# Side-chain swaps in a nanobody against a hemophore-related protein

The target is a hemophore-related protein from Mycobacteriaceae.

Target sequence: MRLKATTLVASGGLLLSMAAGAGTASAQDLAPLLNTTCTYPQVIGALTAQNPAAAGQLTASPSTVAIVQQYLVSPPTERQKMLSRLQTLPAAAQYVGLLLGVAATCNSF

Starting nanobody, numbered sequentially rather than by an antibody scheme: EVQLVESGGGLVQPGRSLTLSCAASGFDLSFNIMGWYRQAPGKQRELVAAITLITTHYADSVKGRFTISRDNAKNSIYLQMNSLRPEDTALYYCAIKDLLKDFVGLEGQGIYWGQGTQVTVSS

The predicted pose of the binder on its target:
Amino acid sequence: MRLKATTLVASGGLLLSMAAGAGTASAQDLAPLLNTTCTYPQVIGALTAQNPAAAGQLTASPSTVAIVQQYLVSPPTERQKMLSRLQTLPAAAQYVGLLLGVAATCNSF
Amino acid sequence: EVQLVESGGGLVQPGRSLTLSCAASGFDLSFNIMGWYRQAPGKQRELVAAITLITTHYADSVKGRFTISRDNAKNSIYLQMNSLRPEDTALYYCAIKDLLKDFVGLEGQGIYWGQGTQVTVSS
């Protein structure tokens, strides 16, 4: 999970140059999540457009609504703590692509 | 290791006040739901109050009498209980729910409980 250490076969020049620093590259992969300026309604709008079932599950769960709302009002230092924890949880791997897609599009909502 | 230590329970007369405290260690409170539950003899455990960074919630039976608060510097939450009634007699538990584990589908793996502190309201 953590940066997919097994992805050493990705496009060559970058991976070869980063063999020793693979751990730090994972923080850069989540930069759209760290830097998002979207509001909660924008996030829900983008999520609904990308995956309506996930949007329904999120909004039906008070605890997941709370974590999203808290994240969006948190300063970058607190956001980074959460993203670092997210990267240590194998279960989170299935959601990273969805979250990055939402962060990339939520400004249009 | 997460530890939750409750204190402040006791025996009090109806109409009096108590403050319960819960000190948390081994855990960052920034991305959690924290709360107080209670269980009277022969009854199911019920939510009394919960607090996040931006919201509070109270059971209808305690609204206007109980106030939950948090002190992030001390890694603690509190329950101020005013106008206590005999019906408030119960073992009061502090609980923390790790919102990130719940978010990624690890329900039950992110809930931590204290040992409880007894509150008895009687003449």
């Amino acid at each position: 999970m953590r940066l997919k250490a097994t992805t050493l076969v990705a496009s060559g020049g970058l991976l070869l140059s980063m063999a020793a620093g693979a751990g730090t590259a994972s923080a850069q992969d989540l930069a759209p999540l760290l830097n998002t300026t979207c509001t909660y309604p924008q996030v829900i709008g983008a999520l609904t457009a990308q995956n309506p079932a996930a949007a329904g599950q999120l909004t039906a769960s008070p605890s997941t609504v709370a974590i999203v709302q808290q994240y969006l009002v948190s300063p970058p230092t607190e956001r980074q703590k959460m993203l670092s924890r997210l990267q240590t949880l194998p279960a989170a791997a299935q959601y990273v692509g969805l979250l990055l897609g939402v962060a990339a599009t939520c400004n249009s909502f | 290791e997460v530890q939750l230590v409750e204190s402040g329970g006791g025996l009090v007369q109806p109409g009096r006040s108590l403050t319960l405290s819960c000190a948390a260690s081994g855990f960052d409170l920034s991305f959690n739901i924290m709360g107080w539950y209670r269980q009277a003899p022969g009854k199911q455990r019920e939510l009394v109050a919960a607090i996040t960074l931006i919201t509070t919630h109270y059971a209808d039976s305690v609204k206007g009498r109980f106030t939950i608060s948090r002190d992030n510097a001390k890694n603690s939450i509190y329950l101020q209980m005013n106008s206590l009634r005999p019906e408030d007699t119960a073992l009061y538990y502090c609980a923390i729910k790790d919102l990130l584990k719940d978010f990624v589908g690890l329900e039950g793996q992110g809930i931590y409980w204290g040992q409880g502190t007894q509150v008895t309201v009687s003449s």

All structures and effects on binding described here are computed, not measured.

## The binder loops around target S63 and Q70

In the starting binder, I33 in CDR1 rests against target S63, and D102 in CDR3 hydrogen-bonds to that serine. Binder L53 in CDR2 meets target Q70 through packing and a backbone hydrogen bond. Does I33R/L53K/D102A strengthen or weaken the complex?

It strengthens the predicted complex and becomes the parent sequence, on which further swaps are made. K53 keeps the Q70 contacts and adds a hydrogen bond to target S74. R33 has no stable partner, A102 only grazes target S63 and T64, and binder K97 now hydrogen-bonds to S63. The new polar contacts may explain the gain, though no single swap can be credited.

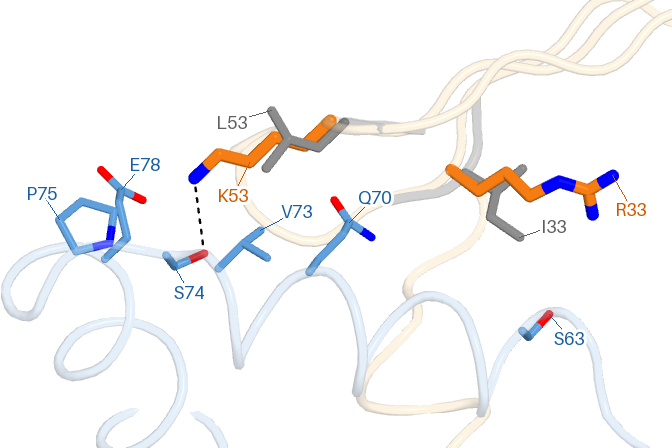
L53K and I33R near target S63, Q70, S74 and E78, with old side chains gray, new ones orange and target residues blue. Dashes in these pictures mark polar contacts in a single prediction; only those that persist from model to model count as bonds in the text.

Binder F31 in CDR1 lies against target I67, Q70, Y71, E78 and M82, while E107 in CDR3 just brushes target S63. How should F31N/E107L rank against the parent sequence?

Far below it in predicted binding, so the parent stays. No reliable bound arrangement emerges. A small, polar asparagine may cover this partly hydrophobic patch poorly, although E107L could also contribute.

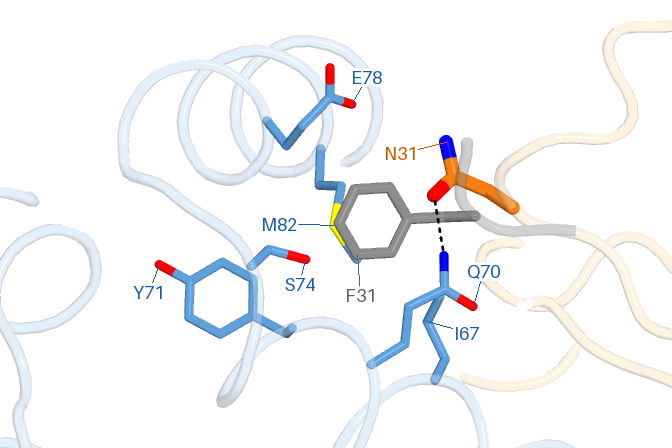
F31N beside target I67, Q70, Y71, E78 and M82.

## CDR3 and the target helices bearing I67 and R85

In the binder's CDR3, K97 hydrogen-bonds to target S63, and L100 touches target M82, R85, L86 and L89. Binder T55 in CDR2 makes no lasting contact. Would T55G/K97E/L100F be a step backward?

No, it is a predicted step forward, and all three swaps join the parent sequence. F100 reaches target I67 and keeps M82, R85 and L86, but leaves L89. E97 still bonds to S63, whose hydroxyl can partner either charge, and G55 stays out of contact.

Binder R33, T52 and F103 gain contacts with target S63, A66 and L86, respectively. Meanwhile, binder F31 loses target I67, binder L99 loses target A66, and K53 loses its backbone bond to Q70. The new ring plausibly fills the space between the helices better, but its effect is not isolated.

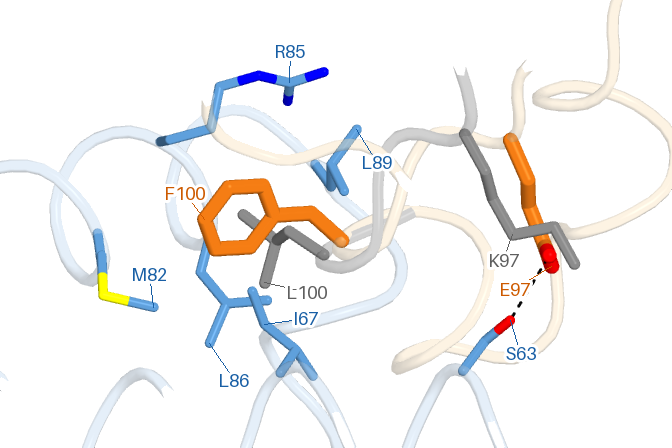
L100F and K97E with target S63, I67, M82, R85, L86 and L89.

Binder S30 in CDR1 grazes target Q70. In CDR3, D98 forms a salt bridge with target R85, and F103 nestles among target T64, I67, V68, L86 and L99. Is S30A/D98S/F103V a downgrade from the parent sequence?

Yes, a large predicted downgrade, and it is dropped. The variant cannot be placed on the target with confidence. Losing both a charge pair and a large hydrophobic ring is a likely cause.

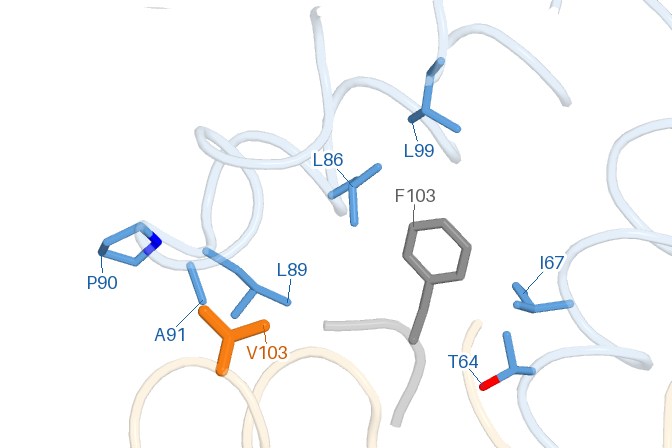
F103V, laid onto the parent's pose, near target T64, I67, L86 and L99.

Binder F100 sits against target I67, M82, R85 and L86, whereas binder E107 now has no regular partner. Does F100L/E107P tend to improve or spoil binding?

It tends to spoil predicted binding, so the parent stands. L100 touches the same residues plus target L89, and binder F31 and L99 gain target Y71 and A66, respectively. However, binder T52, K101 and F103 lose their respective contacts with target A66, L89 and V68. This mixed exchange does not settle the cause: leucine may fill the space less well, or proline may constrain CDR3.

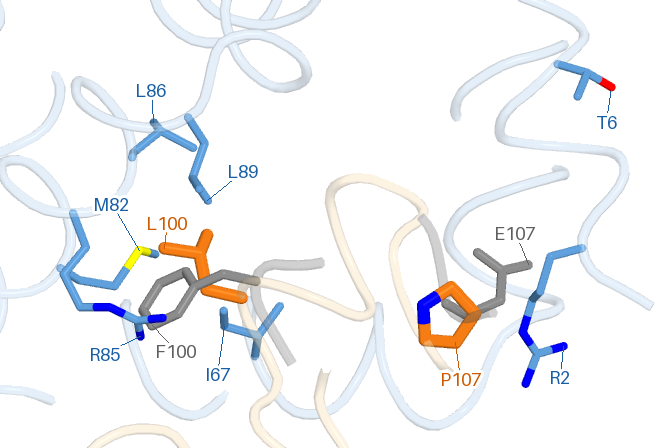
F100L and E107P with target residues including I67, M82, R85, L86 and L89.

Binder E97 hydrogen-bonds to target S63, and binder F100 spans the gap from target I67 to M82, R85 and L86. Does E97D/F100L undermine what the parent sequence does well?

Yes, severely in the prediction, and neither swap is kept. No dependable pose is found. Since L100 allows a pose in other variants, suspicion falls on E97D or the combination. Aspartate keeps the charge but may be too short to reach S63.

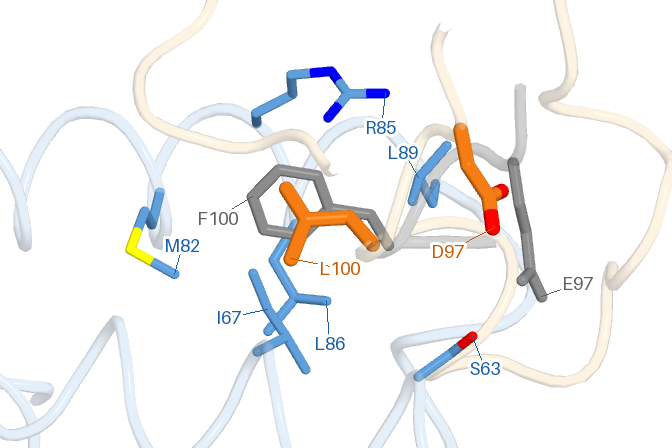
F100L and E97D with target S63, I67, M82, R85 and L86.

Binder V104 in CDR3 contacts target A91, A92 and Y95, while E107 and I111 in the same loop have no persistent contact. Does V104I/E107F/I111L strengthen or weaken the complex?

It greatly weakens the modelled complex, leaving the binding geometry uncertain, and is set aside. Isoleucine may crowd a site suited to valine, or the other swaps may change how CDR3 folds.

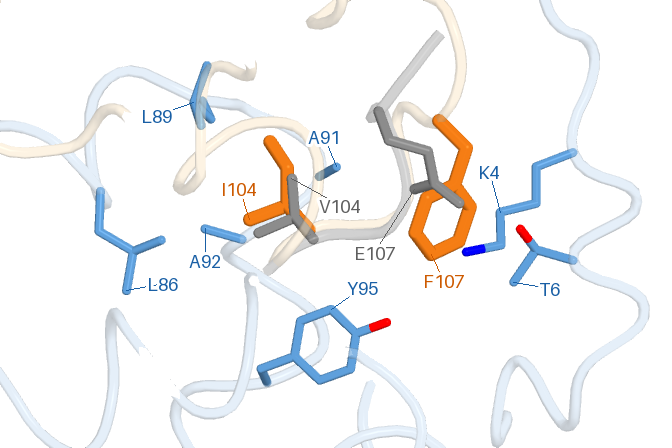
V104I and E107F, laid onto the parent's pose, with target L89, A91, A92 and Y95.

Binder F100 and F103 both touch target I67 and L86 within a largely hydrophobic patch, and binder I111 has no steady partner. Where should F100W/F103S/I111E rank against the parent sequence?

Far below it in computed binding, with no trustworthy pose, so the parent is retained. Tryptophan may be too bulky at 100, while serine at 103 would leave nonpolar surface uncovered. The added charge at 111 cannot be judged separately.

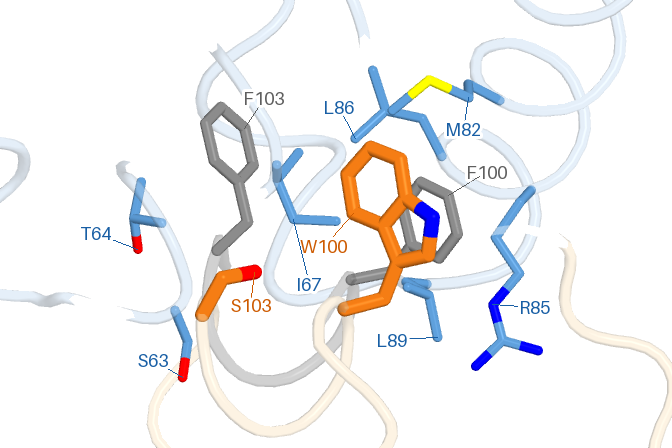
F100W and F103S among target T64, I67, M82, R85 and L86.

## The target helix from P62 to Q70 and its neighbors

Binder R33 leans on target S63, binder E97 hydrogen-bonds to it, and I54 in CDR2 lies against target Q69 and Q70. Would R33N/I54Q/E97T be a step backward?

Yes, predicted binding worsens sharply, and the variant is discarded without a convincing pose. The shorter side chains at 33 and 97 may fall short of S63, and glutamine may pack less snugly than isoleucine.

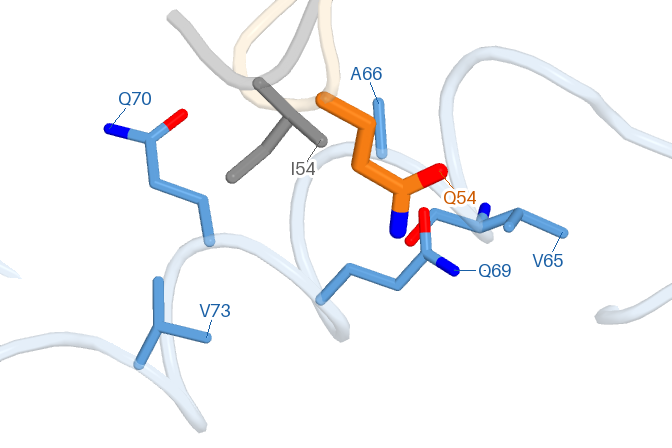
I54Q, laid onto the parent's pose, beside target A66, Q69, Q70 and V73.

Binder L99 in CDR3 touches target S63 and I67, while binder F100 and F103 cover the patch around target I67 and L86. Should L99Y/F100R/F103L count as a downgrade?

Yes, a steep one by prediction, and the parent is unchanged. No reliable complex is available to inspect. Arginine would bring positive charge into hydrophobic surroundings near target R85, and the size changes at 99 and 103 may further disturb the fit.

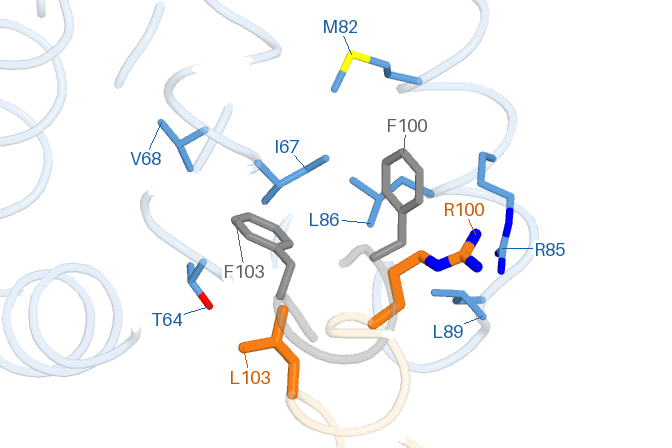
F103L and F100R, laid onto the parent's pose, with target T64, I67, V68, M82, R85 and L86.

Binder R33 contacts target S63, T56 in CDR2 has no stable contact, and binder F100 meets target I67, M82, R85 and L86. Is R33M/T56I/F100L likely to improve or spoil binding?

It is expected to spoil it and is not carried forward. M33 still touches S63 and I56 remains unengaged, but L100 retains only I67 and R85. Binder T52 also loses target A66, and binder F103 loses target L86. Thinner packing around position 100 is a reasonable explanation.

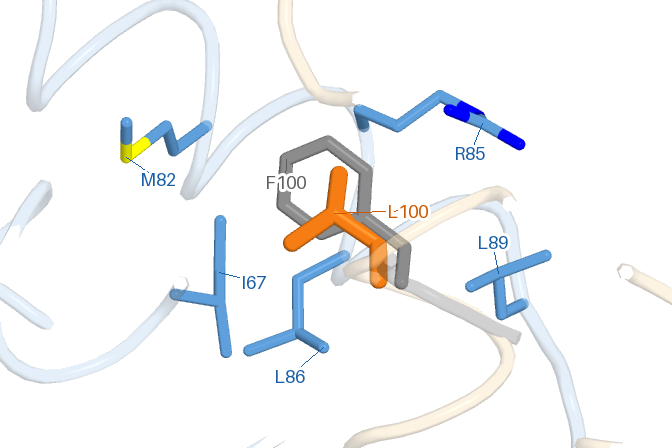
F100L with target I67, M82, R85, L86 and L89.

Binder S30 only skims target Q70, and binder E107 has no lasting contact. Does S30D/E107K undermine the parent sequence's hold on the target?

No, it is predicted to build on it, and both swaps enter the parent sequence. D30 makes a backbone hydrogen bond with Q70, while K107 finds no steady partner. That bond may help seat CDR1, although an indirect benefit from the charge reversal at 107 is also possible.

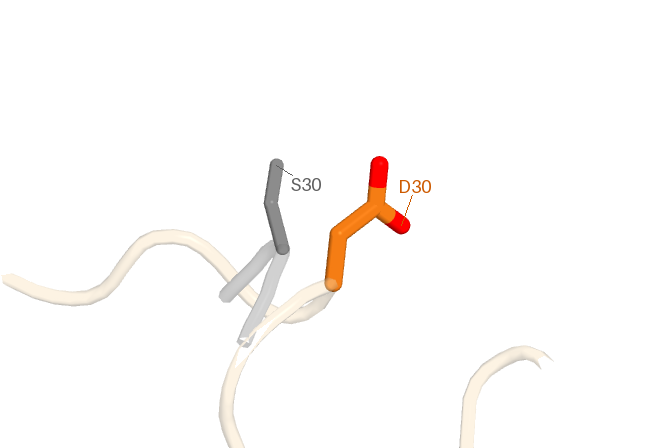
S30D, with no target residue close enough to be drawn.

## The hydrophobic patch at target I67 and L86 and its rim

Binder D98 pairs with target R85, and binder L99 touches target S63 and I67. Binder F103 contacts target T64, I67, V68, L86 and L99. Does D98S/L99V/F103I strengthen or weaken the complex?

It weakens the predicted complex drastically, gives no credible pose and is dropped. Serine cannot form the salt bridge, and the smaller, beta-branched valine and isoleucine probably lack the reach of the residues they replace.

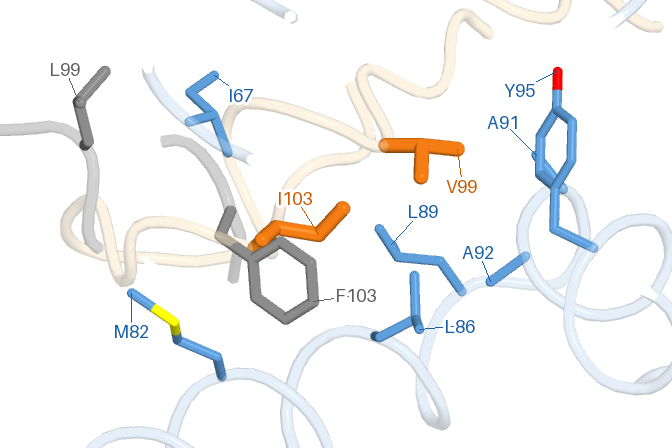
F103I and L99V with target I67, M82, L86, L89 and Y95.

Binder R33 now rests on target P62 and S63. Binder L99 and F100 share target I67, with F100 extending to target M82, R85 and L86. How should R33I/L99K/F100A rank against the parent sequence?

Far below it in predicted binding, so the parent remains. The variant's placement is unresolved. Alanine would probably leave a hollow, and lysine would put a charge beside nonpolar I67, though R33I may share the blame.

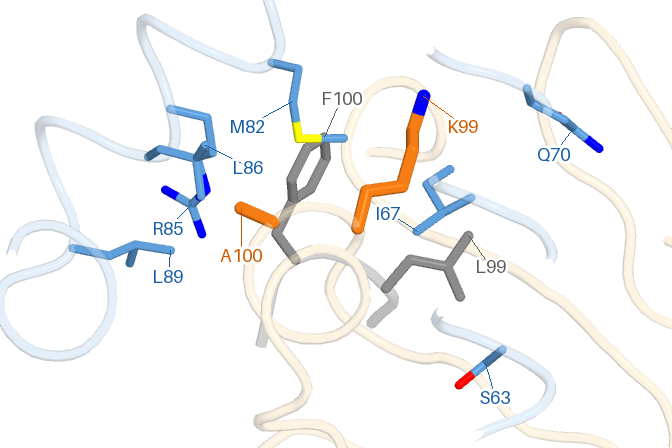
F100A and L99K with target S63, I67, M82, R85 and L86.

Binder F31 touches target M82, and binder V104 touches target A91, A92 and Y95. Binder F103 reaches target T64, I67, V68, L86 and L99. Would F31Y/F103Y/V104I be a step backward?

Yes, modelled binding worsens greatly, and the swaps are not kept. Y31 retains M82 and adds a hydrogen bond to target E78, and binder A102 gains a backbone bond to target T64. However, Y103 loses target L99, and I104 trades A91 and A92 for target L89. Binder I54 and K101 also lose target A66 and L89, respectively. The added hydroxyl at 103 or bulk at 104 may upset a close nonpolar fit, at a cost the new hydrogen bonds do not repay.

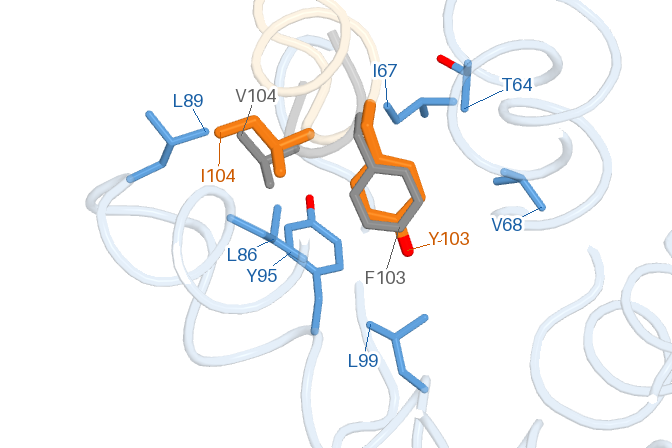
F103Y and V104I with target T64, I67, V68, L86, L89, Y95 and L99.

Binder F100 lies against target I67, M82, R85 and L86, while G108 and G110 in CDR3 make no regular contact. Is F100L/G108D/G110S a downgrade from the parent sequence?

Yes, a major computed downgrade, so the parent stays. L100 keeps only I67 and R85. Binder R33 loses target S63, and binder T52 and I54 lose target A66, although binder K53 gains a salt bridge with target E78. Besides the loss of the ring, replacing the glycines may restrict backbone shapes that CDR3 needs.

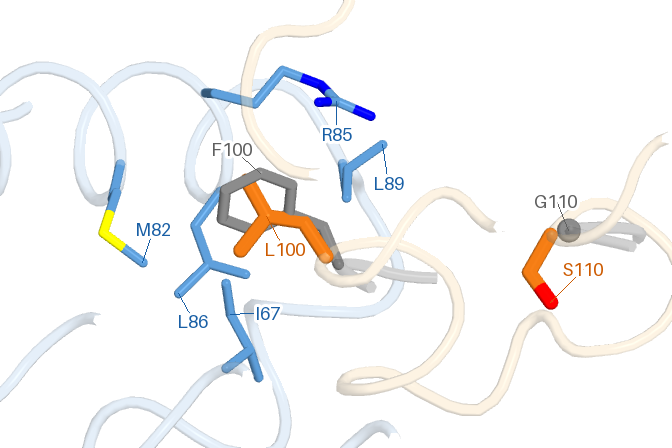
F100L and G110S with target I67, M82, R85, L86 and L89.

Binder R33 meets target P62 and S63, binder K53 rests on target Q70, and binder E97 hydrogen-bonds to S63. Does R33K/K53G/E97D tend to improve or spoil binding?

It is predicted to spoil it badly and is set aside, with no well-defined pose. The charges at 33 and 97 are preserved, so side-chain shape and reach may matter there. Removing the side chain at 53 could also be responsible.

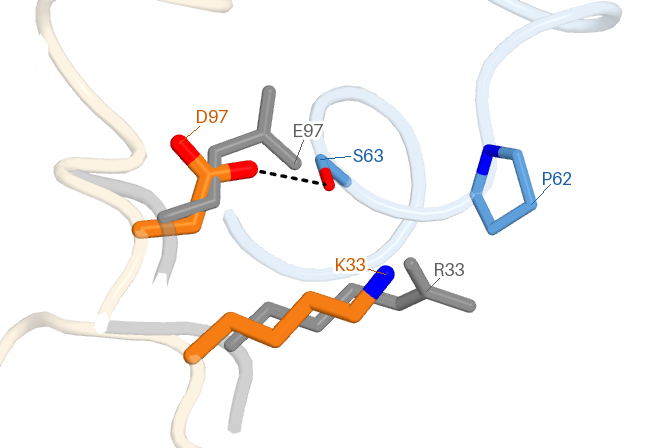
R33K and E97D beside target P62 and S63.

In CDR3, binder L99 contacts target S63 and I67, and binder K101 lies along target L89. Does L99H/K101M undermine what the parent sequence achieves?

Yes, heavily by prediction, and the parent is kept. No bound arrangement can be trusted. Histidine's polar ring may suit I67 less well than leucine does, but the effect of K101M cannot be separated from it.

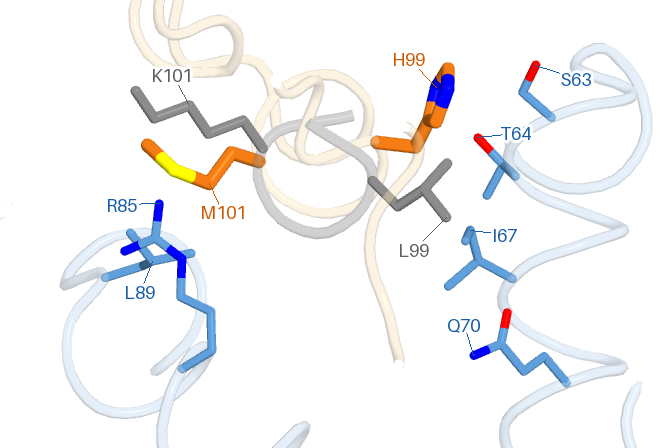
L99H and K101M with target S63, T64, I67, Q70, R85 and L89.

## The interface as a whole

The best design is S30D/I33R/L53K/T55G/K97E/L100F/D102A/E107K, which has a confidently modelled interface and far better predicted binding than the starting nanobody.

Its sequence: EVQLVESGGGLVQPGRSLTLSCAASGFDLDFNRMGWYRQAPGKQRELVAAITKIGTHYADSVKGRFTISRDNAKNSIYLQMNSLRPEDTALYYCAIEDLFKAFVGLKGQGIYWGQGTQVTVSS

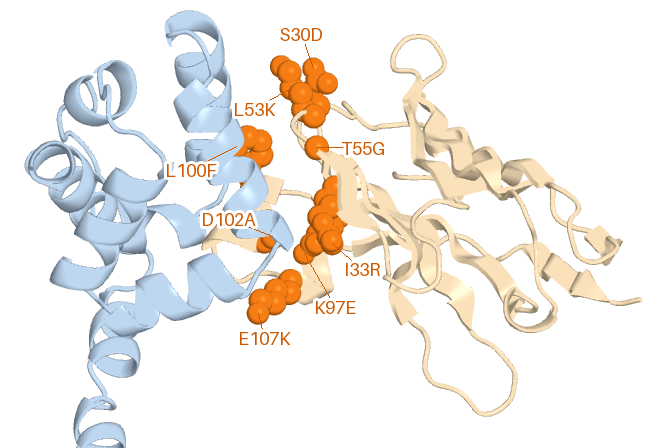
The whole final complex, with the target pale blue, the binder pale orange and side chains that differ from the start as orange spheres.

The predictions favor a closely fitted hydrophobic CDR3. Phenylalanines at binder positions 100 and 103 cover the patch around target I67 and L86, leucine at 99 adds packing against I67, and a compact valine at 104 meets target A91, A92 and Y95.

Around this core, they favor polar partners of suitable reach: binder D98 for target R85, binder E97 for target S63, and a backbone bond between binder D30 and target Q70. Binder F31 covers target M82, while binder R33, T52, K53 and I54 line the target helix from P62 to Q70.

Because every variant combines swaps, preferences at single positions remain inferences. With that caution, the predictions argue against shrinking either CDR3 phenylalanine, placing polar or charged groups at binder positions 99, 100 or 103, enlarging V104, shortening E97 or removing the charge of D98. They also favor preserving the core's packing over gaining a hydrogen bond or salt bridge at its rim.